A nanobody against the RCK domain of K(+) efflux antiporter 2

A tyrosine on a helix, with an arginine and a tryptophan close by, marks this site on the RCK N-terminal domain of the chloroplastic K(+) efflux antiporter 2 from Arabidopsis thaliana. All structures and binding effects described here are computed, and none is measured.

Target sequence: QGHIIICGFGRIGQIIAQLLSERLIPFVALDVSSDRVAIGRSLDLPVYFGDAGSREVLHKIGADRACAAAIALDTPGANYRCVWALSKYFPNVKTFVRAHDVDHGLNLEKAGATAVVP

Starting nanobody: ELQLVESGGGLVQAGGSLTVSCAASGSLSRILILGWSRQAPGKERELVAEIYSSGGTYYADTVKGRFTISRDNAKNTLYLQMNSLKPEDTAMYYCAATRVPPGSGELTTYWGQGTQVTVSG

Residues are numbered sequentially along each chain, without an antibody scheme. The tyrosine is target Y80. At the start, binder L32, I33 and Y52 lie against it, while binder S53 and the backbone of binder S54 hydrogen-bond to it. CDR3 covers target R81 and W84 and reaches the target's S54 to E56 stretch. This design is the first incumbent, and each candidate is built on and compared with the best so far.

The first candidate, S53V in CDR2, has much lower predicted affinity. Valine lacks the hydroxyl with which serine bonds to target Y80, a plausible cause, though no reliable complex emerges to confirm it.

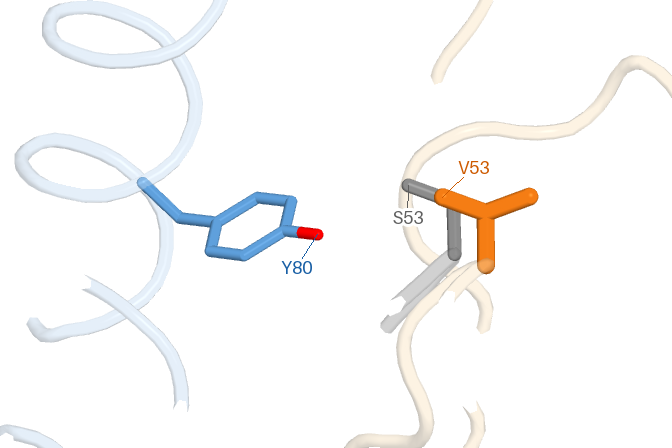
S53V beside target Y80, overlaid on the earlier pose, with the old side chain gray, the new one orange and the target blue. Only one of the repeated predictions is pictured each time, with dashes for its possible hydrogen bonds; the text follows the consensus of the predictions, so the two can differ.

S53L/L107R also comes out far behind in the prediction, with no dependable placement. It removes the same hydroxyl and puts a positive charge where CDR3's leucine rests on target R81 and W84. Repulsion from R81 may contribute, but the two effects cannot be separated.

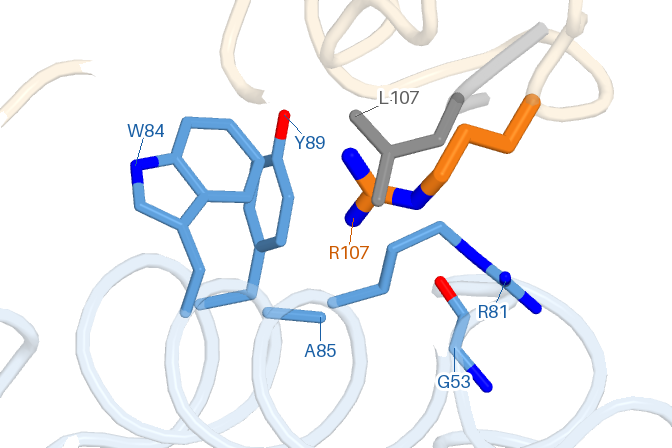
L107R overlaid on the earlier pose, near target R81, W84 and Y89.

With Y58P, predicted affinity decreases sharply and the binding mode becomes uncertain. This CDR2 tyrosine lies against target P76. Proline removes the aromatic ring and a backbone NH, so it may cost both packing and strand geometry.

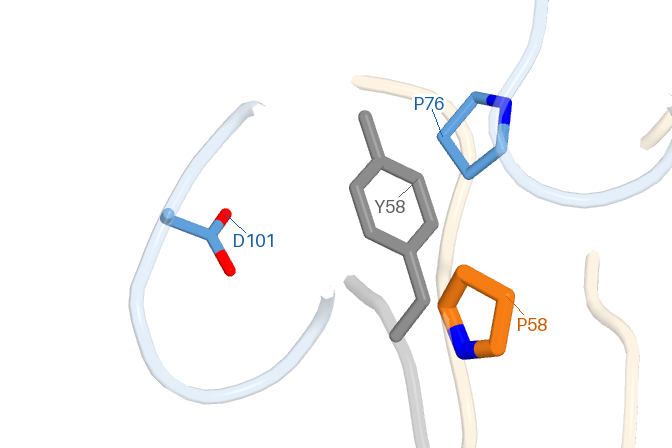
Y58P with target P76 and D101.

G56S in CDR2 is predicted to impair binding severely. The glycine only grazes target N107, and the variant cannot be placed reliably, so the contacts leave the loss unexplained.

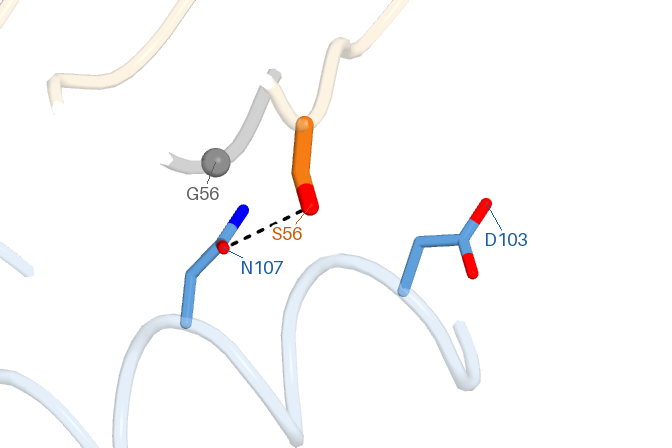
G56S with target D103 and N107.

Predicted affinity increases with G105D, which becomes the incumbent. Glycine at this CDR3 position hardly reaches target R55 and Y89. Aspartate lies against both, forming a salt bridge to R55 and a backbone hydrogen bond to Y89. Pairing an acid with that arginine probably helps account for the gain.

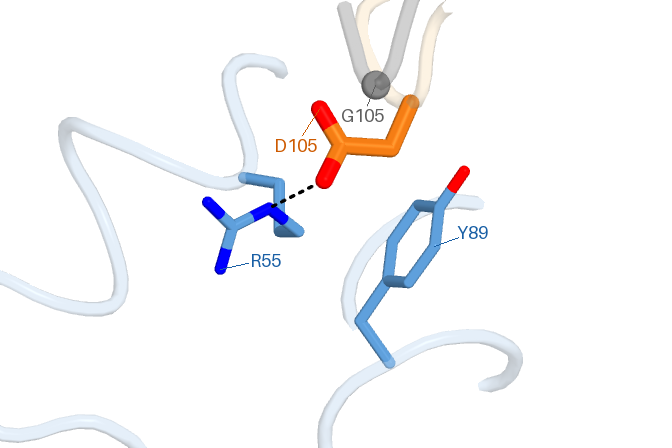
G105D with target R55 and Y89.

For Y52F/D105M, predicted affinity is far lower. The ring against target Y80 loses its hydroxyl, and methionine cannot keep the salt bridge to target R55. Without a trustworthy complex, neither substitution can be singled out.

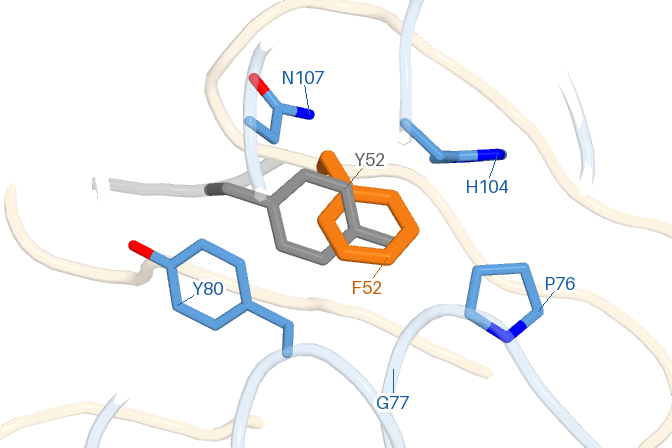
Y52F among target P76, G77, Y80, H104 and N107.

E106D comes out behind in the prediction. The shorter CDR3 acid keeps hydrogen bonds to target S54 and the R55 backbone, but loses its packing against R55 and its bond to the E56 backbone, while staying near E56's negative charge. Elsewhere, binder L47 and T57 gain contacts as binder S54 and D105 lose some. Glutamate's extra reach seems useful.

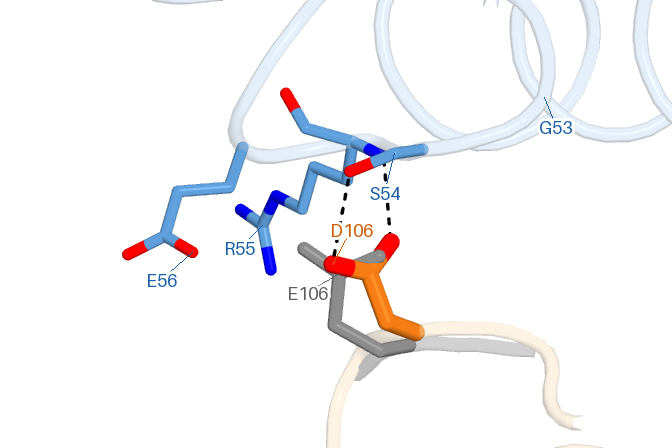
E106D with target S54, R55 and E56.

Predicted affinity decreases steeply with L32D/T98D, and no convincing complex forms. Binder L32 touches target Y80, R81 and W84, and binder T98 touches R81. Although an arginine is close, burying two carboxylates near aromatic rings probably costs more than charge pairing returns.

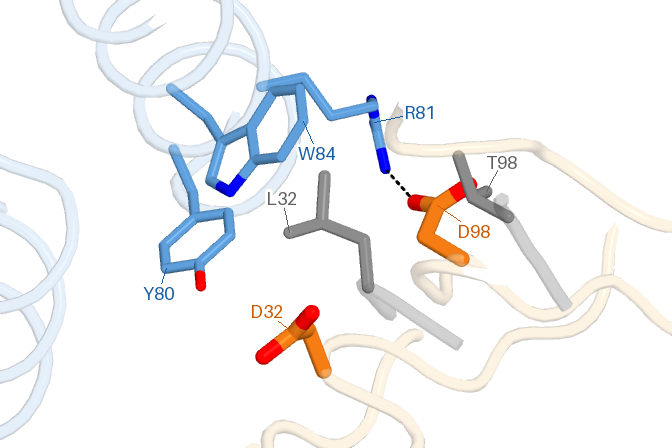
L32D/T98D with target Y80, R81 and W84.

S54L/V100I/P101G/D105G is predicted to impair binding greatly, leaving the pose unresolved. It removes the side chains that bond to target N107 and R55, enlarges the valine against target W84, and replaces a proline that has no lasting contact. Two new glycines may also loosen CDR3.

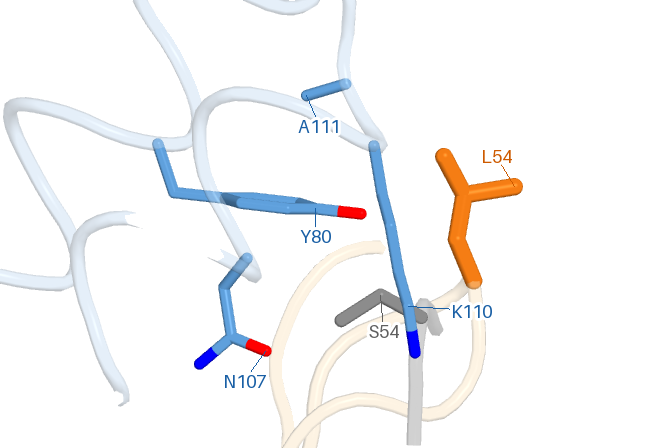
S54L with target Y80, N107 and K110.

S53L/S54I/T98Y/L107E likewise falls far behind in the prediction and has no reliable pose. The serine hydroxyls serving target Y80 and N107 disappear, a bulky ring replaces the threonine beside target R81, and an acid replaces the leucine on R81 and W84. Any of these could hurt.

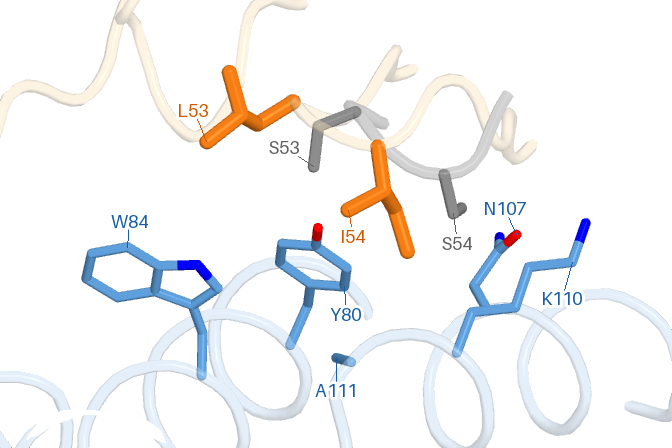
S53L/S54I with target Y80, W84, N107 and K110.

Predicted affinity is higher for L32I/Y58H, and both substitutions carry forward. In CDR1, isoleucine keeps target Y80 and W84 but lets go of R81, while histidine rests on target P76 as tyrosine did. These contacts offer no clear reason for the gain.

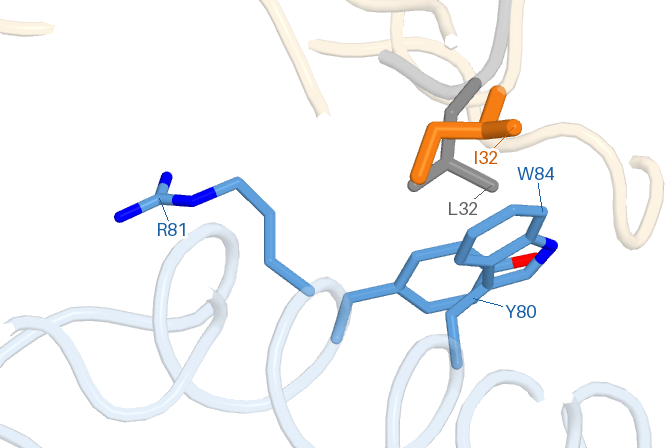
L32I with target Y80, R81 and W84.

G56S, tried on this new incumbent, gives much lower predicted affinity. The binder shifts, and the serine only brushes target D103 and H104. Binder L47 gains contact with target T75, and binder E50 bonds to the target's G77 backbone and R81. However, binder I32 leaves target W84, and binder S53 and S54 lose their hydrogen bonds to Y80. The trade appears to be a poor one.

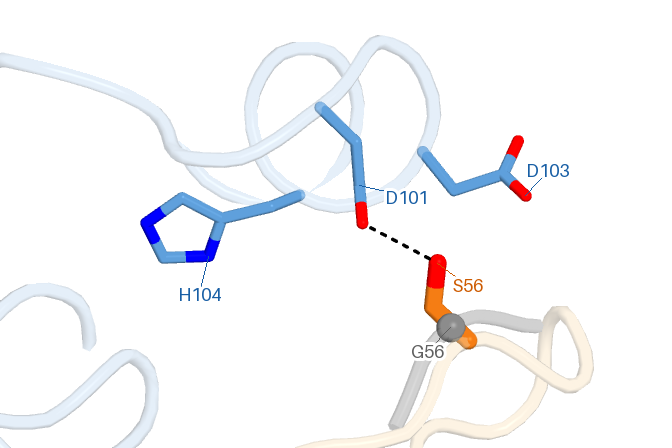
G56S near target D101, D103 and H104, with the old binder overlaid on the new pose.

With Y52F/S54G/T57L/D105S, predicted affinity decreases. Phenylalanine adds target P76 and G77 to the tyrosine's contacts with Y80 and N107, and position 57 still only skims N107. Glycine gives up the serine's bonds to Y80 and N107 for a backbone bond to target K110, and binder S105 loses the salt bridge to target R55. The polar losses may outweigh the added packing.

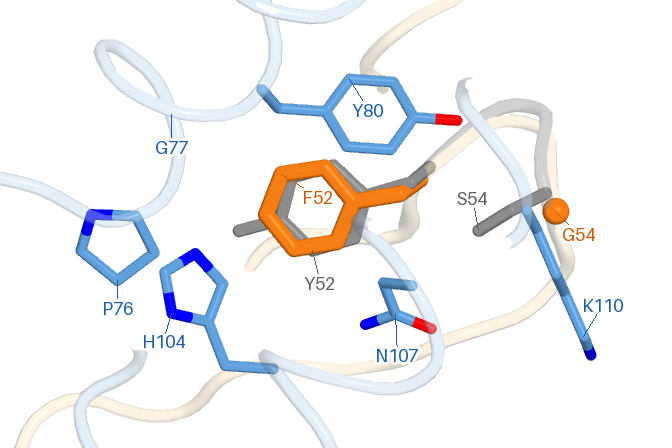
Y52F/S54G with target P76, G77, Y80, N107 and K110.

Y52F/S54N/G56S/H58Y is predicted to improve binding and becomes the incumbent. The pose shifts, and binder F52 now touches target P76, G77 and H104 as well as Y80 and N107. Binder N54 leaves Y80 and K110, bonding to N107 and the target's D103 backbone. Binder S56 lies against H104 and also bonds to N107, while the restored Y58 extends from P76 to target T75 and H100.

Binder L47 and E50 gain contacts with target T75 and G77, and D105 trades R55 and Y89 for target K88. Binder I32 loses W84, I33 loses G77, and S53 loses its bond to Y80. Since G56S alone is strongly disfavored, the serine probably depends on its new neighbors, though no single substitution can take the credit.

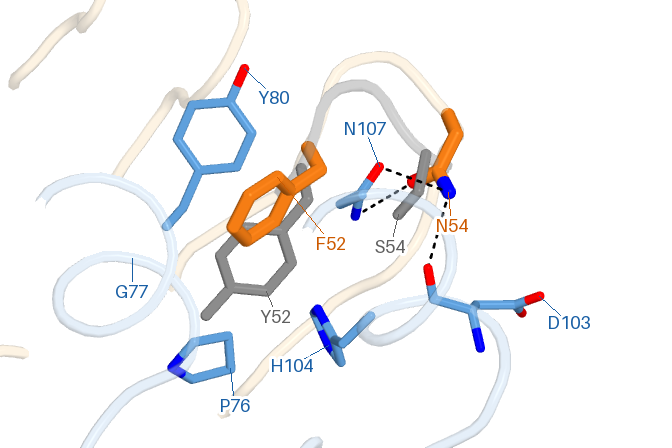
Y52F/S54N near target P76, Y80, D103, H104 and N107, with the old binder overlaid on the new pose.

F52Y/N54L/S56G/D105G comes out far behind in the prediction, without a credible complex. It adds a hydroxyl to the closely surrounded ring, removes both side chains that bond to target N107, and deletes the one against target K88. Losing that polar network is a likely contributor.

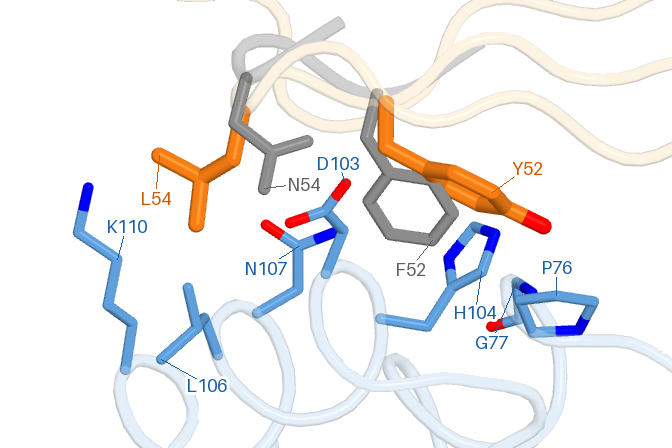
F52Y/N54L overlaid on the earlier pose, near target P76, D103, H104 and N107.

Predicted affinity is lower with I32L/N54S. Leucine touches target Y80 just as isoleucine does. Serine keeps the bond to target N107 but loses the one to the D103 backbone, and binder S56 loses its own bond to N107. This suggests that asparagine's reach matters, although the substitution is not isolated.

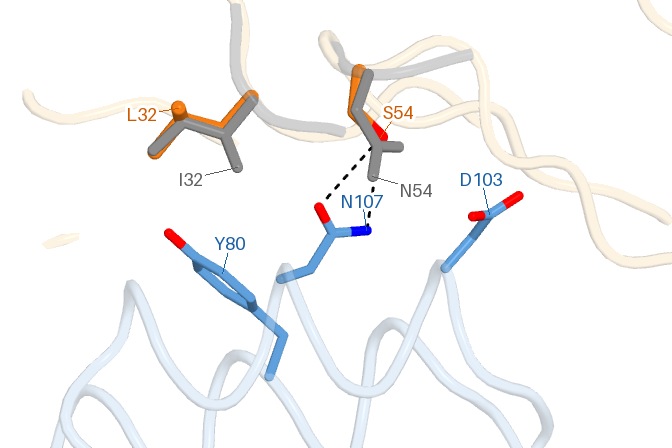
I32L/N54S with target Y80, D103 and N107.

The best design overall is therefore the Y52F/S54N/G56S/H58Y candidate, which differs from the start by L32I/Y52F/S54N/G56S/G105D. Its predicted affinity is far higher than the starting nanobody's, and its interface is modelled with confidence.

Final nanobody: ELQLVESGGGLVQAGGSLTVSCAASGSLSRIIILGWSRQAPGKERELVAEIFSNGSTYYADTVKGRFTISRDNAKNTLYLQMNSLKPEDTAMYYCAATRVPPGSDELTTYWGQGTQVTVSG

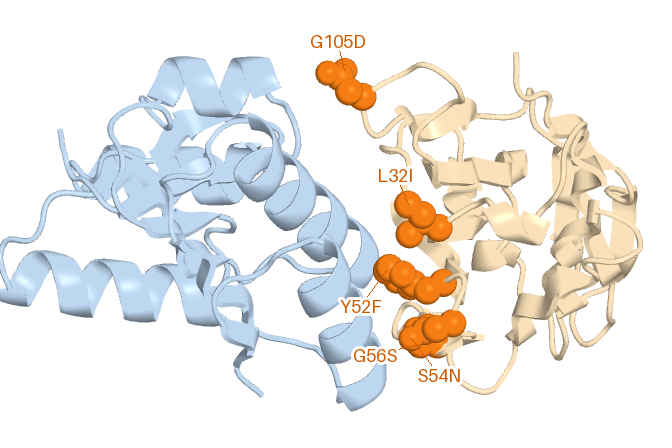
The whole final complex, with the target pale blue, the binder pale orange and side chains that differ from the start as orange spheres.

The predictions favor a binder that covers target Y80, R81 and W84 with aliphatic side chains, here I32, I33, V100 and L107. They favor aromatic rings at binder 52 and 58 around target P76, with framework L47 against T75. Alongside those rings, the compact polar N54 and S56 suit target D103, H104 and N107, apparently as a set. In CDR3, aspartate is favored at 105, near the target's basic residues, and glutamate is preferred to aspartate at 106.

The predictions argue against valine at binder 53, proline at 58, and serine at 56 introduced alone. On the weaker evidence of combined substitutions, they also discourage charges at 32, 98 and 107, bulky aliphatic side chains at 54, and giving up the acid at 105.